# A helical minibinder against acyl-CoA-binding protein

The target, acyl-CoA-binding protein from Comamonadaceae: MSDLNTAFEAAKEAALNMSERPDNQTLLKLYGLYKQGAHGDNNEPKPGFTDFVASAKWNAWNQCKGMAQDDAKQQYIDMIQELL

The starting binder, 93 residues long: SNDPAKKVKGQVKAVRALIKREVKAGGLKGLRNLKTARMMVDNALADVTAEVKAERAKGKKTKYLKQLEKARKLIIKVKKELDKAVAKVAKMQ

The two are predicted to dock like this:
């Protein structure tokens, strides 16, 4: 496992243990960066309008489209470190 | 269930709980959380409006069309409540 991938997984674990919950905009951005880092571009169909949070999550990931996976991993790590 | 109005009722209930919590909390974090919810509700309104238009274009009044129209009305109602909440907390800053 590369040093970047090790740091990415560590940041994910650190996110689960935050003492203060970030605001919802920050949580959506973290979600989008995590999905882009882990899976690459969003190619999933857009969810229906009846689940507001699922739609917001899909959009947050979709806004990362085109970002390299390693860049998304690094941005996720940096953002988690800033919030600790 | 597959009834969009029923599913939206649950989402509206969650938005109302969020409004109560974030208005009580106030401050910049409360305002940002209300604005994020407004974005979610605005997106849902745009999407259901497009679906109503598409369903009407089929030329039939269906059960599904009635369910979509009911869902849209619920979303409009909670959007009004959320706009008022955003304005209220923004003035407190």
């Amino acid at each position: 496992m590369s040093d970047l991938n090790t740091a990415f997984e560590a940041a994910k674990e650190a996110a689960l243990n935050m003492s203060e919950r970030p605001d919802n905009q920050t949580l959506l951005k973290l979600y989008g960066l995590y999905k882009q880092g882990a899976h690459g571009d969003n190619n999933e169909p857009k969810p229906g309008f009846t689940d507001f949070v699922a739609s917001a999550k899909w959009n947050a990931w979709n806004q990362c489209k085109g970002m390299a996976q390693d860049d998304a991993k690094q941005q996720y790590i940096d953002m988690i470190q800033e919030l600790l | 269930s597959n009834d969009p109005a029923k599913k939206v009722k649950g989402q509206v209930k969650a938005v109302r709980a969020l409004i109560k919590r974030e208005v009580k909390a106030g401050g910049l974090k409360g305002l940002r959380n209300l604005k994020t919810a407004r974005m979610m509700v605005d997106n849902a309104l745009a999407d259901v409006t497009a679906e109503v238009k598409a369903e009407r274009a089929k030329g039939k009044k269906t059960k599904y069309l009635k369910q979509l129209e009911k869902a849209r009305k619920l979303i409009i109602k909670v959007k009004k409540e959320l706009d008022k909440a955003v304005a209220k907390v923004a003035k407190m800053q």

The site had a polar stretch, from target Arg21 to Gln25, and a largely hydrophobic patch around Phe49, in a loop, and Phe52, in a helix. Binder helix 2 spanned both, while helices 1 and 3 helped enclose the phenylalanines. Each mutant was made from the best binder so far, the working design. All structures and binding effects here, however plausible, were computed rather than measured.

## The polar stretch

R32E reversed the charge of binder Arg32, which formed a salt bridge with target Asp23. The model expected binding to fall. Glu32 hydrogen-bonded to the backbone of target Asn24 but lay close to Asp23, and binder Lys29 and Gln11 both lost contacts. Repulsion between the carboxylates was the likely cause.

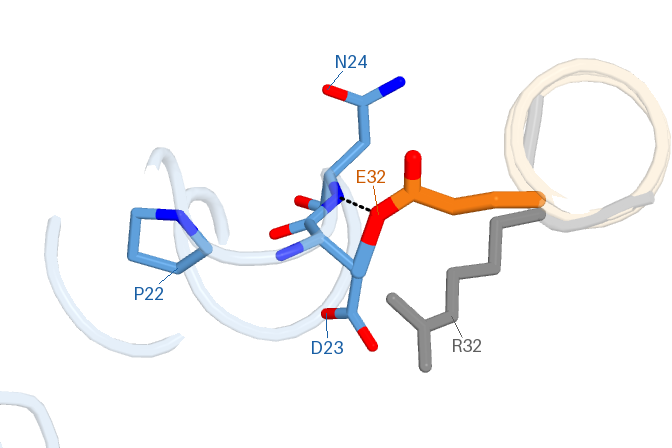
R32E near target Pro22, Asp23 and Asn24, with the old binder laid onto the new pose, the old side chain gray, the new one orange and target residues blue. Throughout, dashed lines are the polar contacts of just the one model drawn; a bond that most other predictions lack is treated as absent in the text.

T36V exchanged a hydroxyl for a methyl on binder Thr36, which rested against target Asn24. This mutant was predicted to bind worse. Val36 touched both Asn24 and Gln25, while binder Asn33 came away from target Asp23. A wholly nonpolar side chain may have been a poor neighbor for these amides.

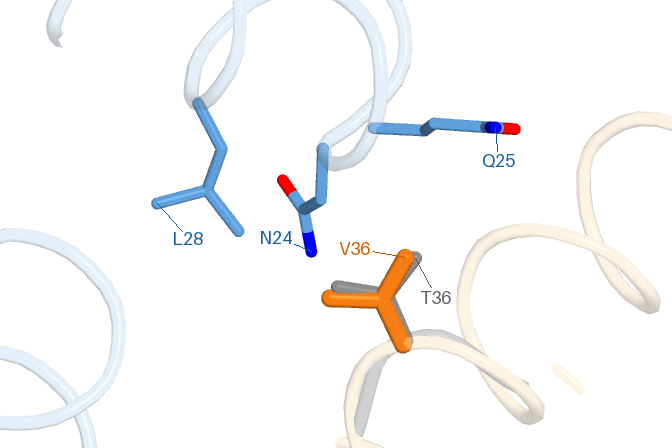
T36V beside target Asn24, Gln25 and Leu28.

L18F put an aromatic ring in binder helix 1, where Leu18 only grazed target Asn24. The computed effect on binding was favorable, and the replacement was kept. Phe18 was just as marginal a contact, and binder Met40 lost touch with target Phe52, so the contacts did not explain the gain.

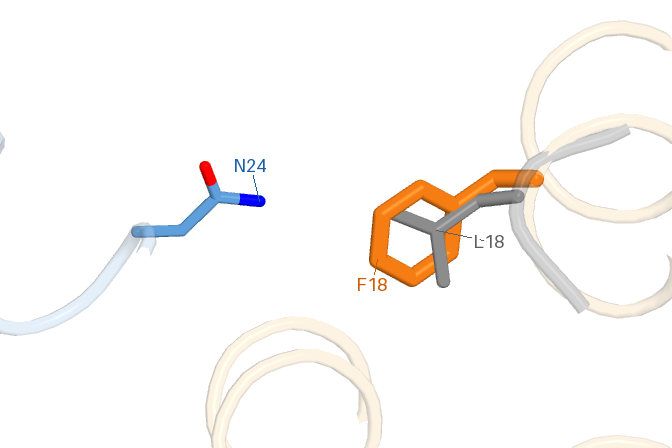
L18F near target Asn24.

K29I replaced binder Lys29, which hydrogen-bonded to the backbone of target Arg21 and lay against Asp23. Introduced into the working design, it produced a predicted loss in binding. Ile29 scarcely reached Asp23 and the hydrogen bond was gone, which probably outweighed the return of binder Met40 to target Phe52.

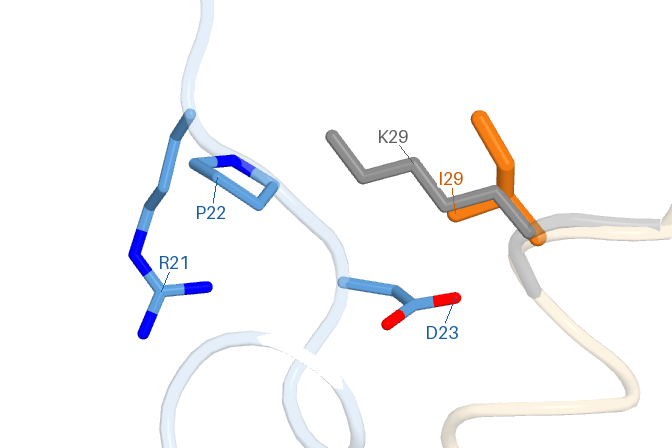
K29I beside target Arg21, Pro22 and Asp23.

## In and around the Phe52 patch

M40Y enlarged Met40 in binder helix 2, then in contact with target Ala56. The resulting binder was modelled as far looser than the working design. Tyr40 reached target Phe52, Val53 and Ala56, and new contacts formed at Asn24. However, binder Lys29 lost its hold, and Arg32 traded its salt bridge for a position near the positive target Arg21. The rigid ring may have fitted only by displacing the polar end of the interface.

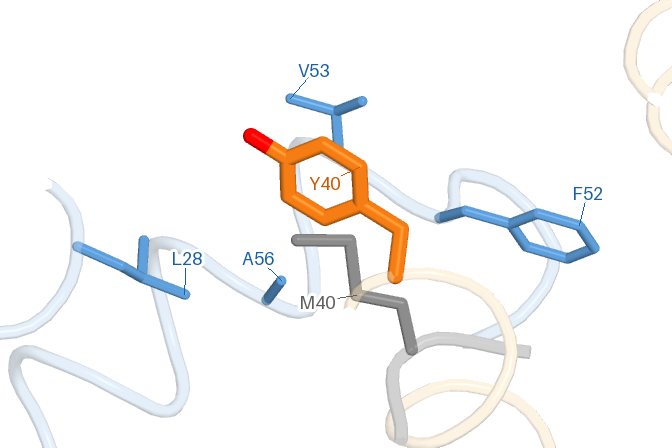
M40Y among target Leu28, Phe52, Val53 and Ala56.

Q11K placed a charge in binder helix 1, where Gln11 lay along target Thr50, Asp51 and Phe52 and hydrogen-bonded to the Phe52 backbone. By prediction, it rendered the binder far less potent. Lys11 retained only packing against Phe52, and binder Lys29 and Arg32 again lost their polar bonds. The glutamine amide probably set the binder's position in a way that lysine could not.

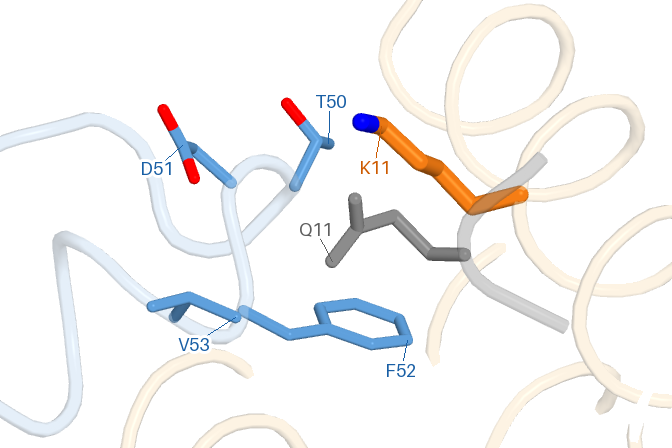
Q11K beside target Thr50, Asp51, Phe52 and Val53.

D42S removed a charge from binder helix 2 at Asp42, which had no lasting contact with the target. The model expected binding to rise, and D42S joined L18F in the working design. Ser42 also stayed clear of the target, but binder Met40 now reached target Phe52 and Val53. The benefit was presumably indirect, perhaps a small adjustment of the helix.

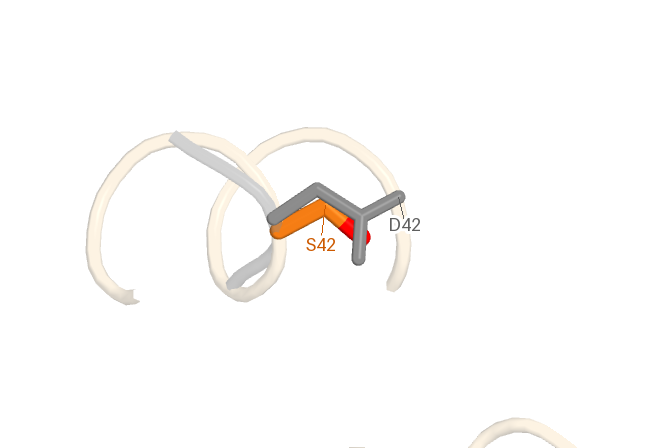
D42S, with no target residue close enough to draw.

Q11L made binder Gln11 nonpolar, at its seat against target Thr50, Asp51 and the Phe52 backbone. The mutant bound far worse in the prediction. Leu11 touched only Phe52, without the hydrogen bond, and binder Pro4 and Val8 let go of the target's Phe49 loop. Since lysine had fared similarly, the amide itself seemed to be what mattered.

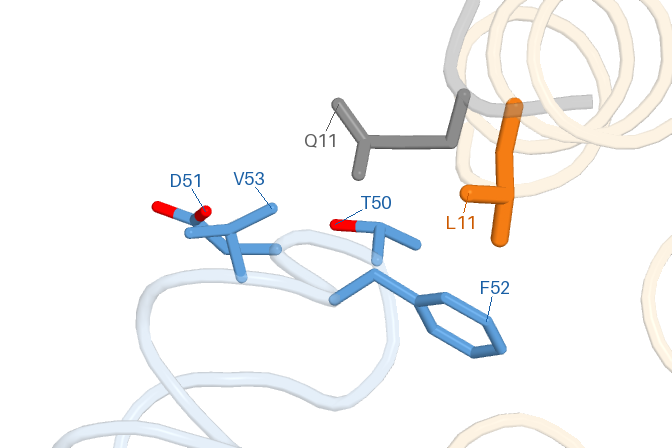
Q11L beside target Thr50, Asp51, Phe52 and Val53.

M40I shortened binder Met40, which by now touched target Phe52, Val53 and Ala56. The predicted effect was favorable, and the replacement was carried forward. Ile40 gave up Val53 but held Phe52 and Ala56 and, unlike tyrosine, left the polar bonds intact. A compact, less flexible hydrophobe may have fitted this surface at lower cost.

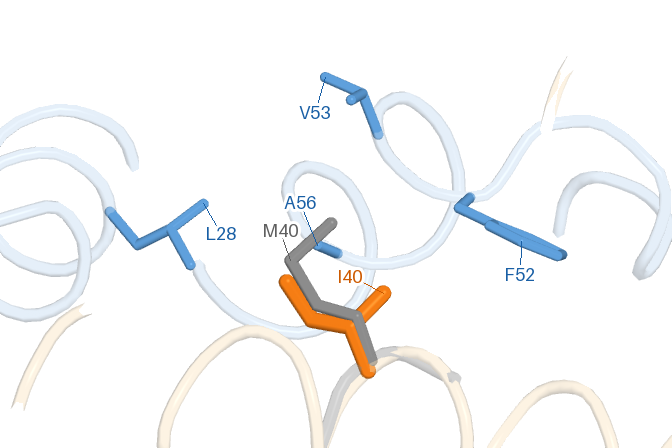
M40I among target Leu28, Phe52, Val53 and Ala56.

## The periphery and the Phe49 loop

V86I added a carbon to Val86 in binder helix 3, away from the interface. It produced no net change in computed binding and was not kept. Ile86 likewise made no steady contact, which probably accounted for the indifference.

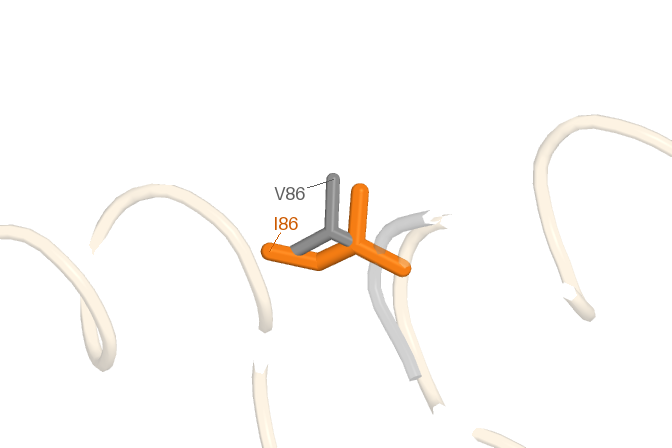
V86I, with no target residue near enough to show.

R32N put a short, neutral amide in place of binder Arg32, the salt-bridge partner of target Asp23. The resulting binder was predicted to be about as tight as the working design, so arginine stayed. Asn32 only brushed Asp23. The salt bridge thus looked dispensable, suggesting that R32E had suffered mainly from the added negative charge.

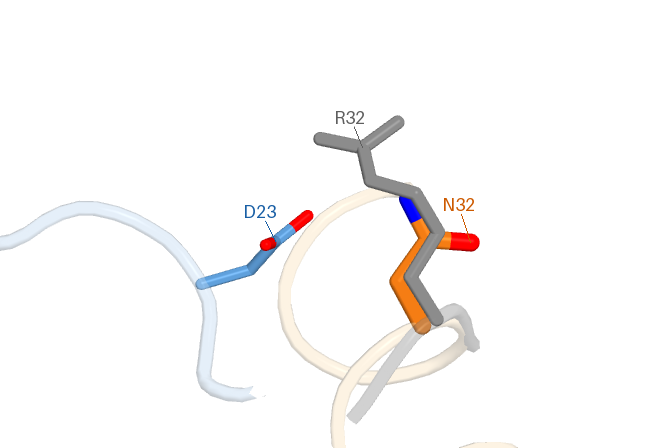
R32N near target Asp23.

V48I enlarged Val48 in binder helix 2, one of the residues cradling target Phe49. It was predicted to leave the binder less potent. Ile48 still met the ring, which gained contact with binder Ala44 and lost it with Ala71. The extra bulk may have nudged Phe49 away from helix 3 in an already snug pocket.

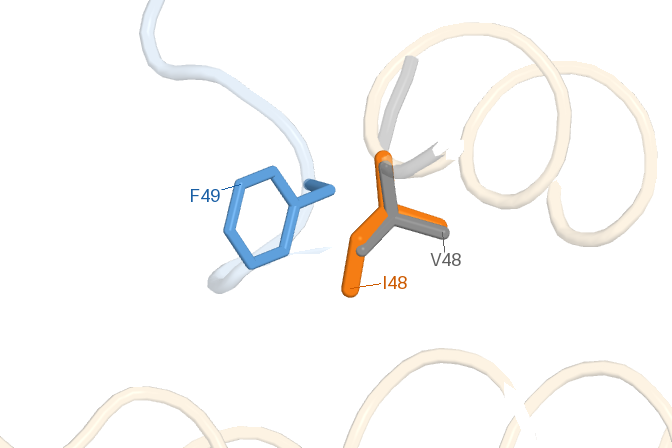
V48I against target Phe49.

Y64K swapped a ring for a charged chain at Tyr64 in binder helix 3, which had no stable partner on the target. The model expected binding to hold, and tyrosine was retained. Lys64 found no partner either, so the position probably contributed little to recognition.

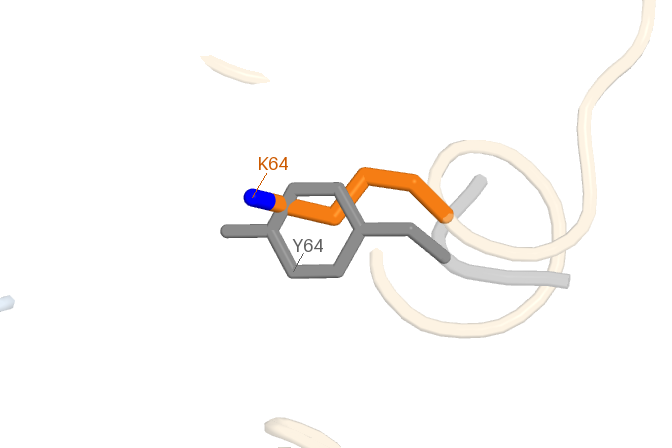
Y64K, with no target residue within drawing distance.

K7L removed the charge of Lys7 in binder helix 1, which leaned on target Thr50. The mutant was predicted to bind about as well and was not adopted. Leu7 made the same contact, suggesting that lysine had contributed chiefly through its hydrocarbon stem.

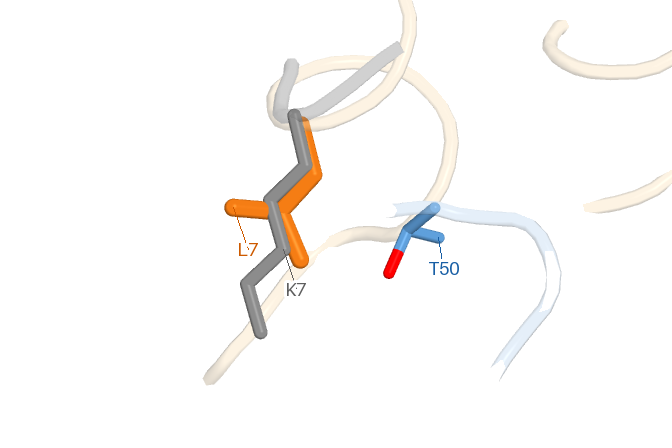
K7L against target Thr50.

## The middle of helix 2

T36R brought a long, charged side chain to binder Thr36, next to target Asn24. In the working design it produced a large predicted loss of binding. The model could not place this binder reliably, leaving no contacts to interpret. Taken with T36V, the result suggested a need for something both small and polar.

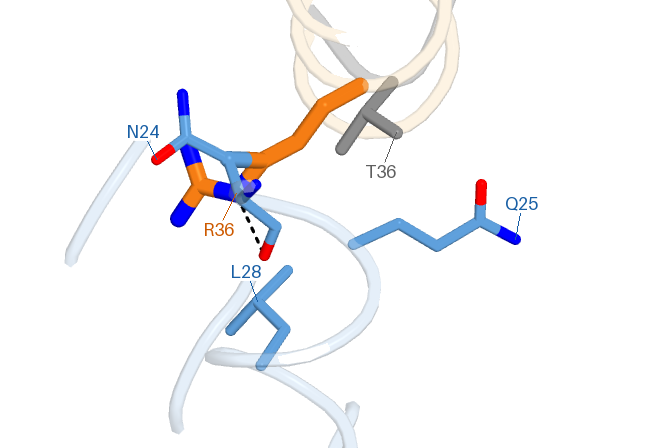
T36R with target Asn24, Gln25 and Leu28.

A44Y put a ring on binder Ala44, whose methyl sat against target Phe52. The resulting binder was computed to be far looser than the working design. Its position on the target was uncertain, but tyrosine plausibly took up the room that Phe52 needed.

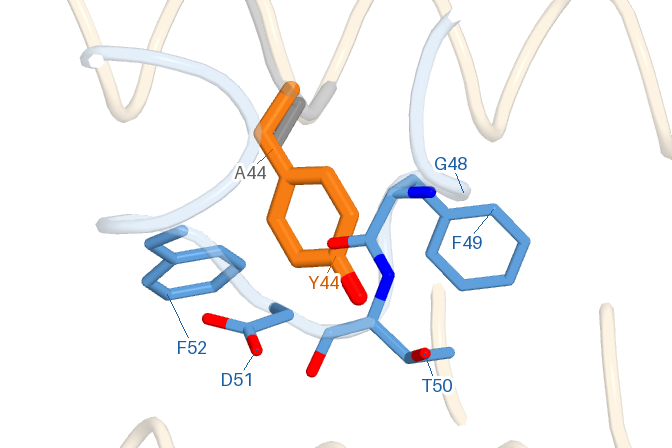
A44Y laid onto the earlier design's pose, with target Gly48, Phe49, Thr50, Asp51 and Phe52.

## The interface as a whole

The best design carried L18F/M40I/D42S and was predicted to bind far better than the start, with a confidently modelled interface.

Its sequence: SNDPAKKVKGQVKAVRAFIKREVKAGGLKGLRNLKTARMIVSNALADVTAEVKAERAKGKKTKYLKQLEKARKLIIKVKKELDKAVAKVAKMQ

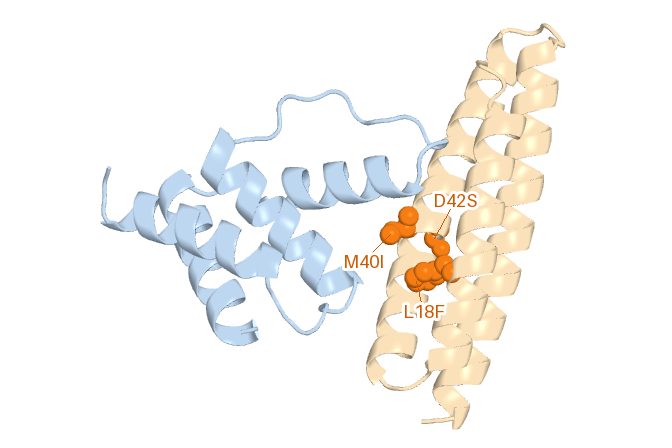
The final complex, with the target pale blue, the binder pale orange and the side chains of L18F/M40I/D42S as orange spheres.

The predictions favored a binder that gave the target's phenylalanines close-fitting, mostly hydrophobic pockets. Binder Pro4, Val8, Val48, Glu51, Leu68, Ala71 and Ile75 surrounded Phe49, while Val15, Ile40, Val41, Ala44 and Ile75 received Phe52. Among the residues tried, this face did best with isoleucine at 40, alanine at 44, valine at 48 and glutamine at 11, where it bonded to the target backbone.

At the polar end, the predictions favored a hydrogen-bonding lysine at binder position 29, a small polar residue at 36 and a positive or neutral one at 32. Phe18 and Ser42 helped with little or no direct contact, and positions 7, 64 and 86 tolerated the replacements tested. The changes to avoid were an acid facing target Asp23, loss of the hydrogen bonds from binder positions 11 and 29, and added bulk at 36, 40, 44 or 48.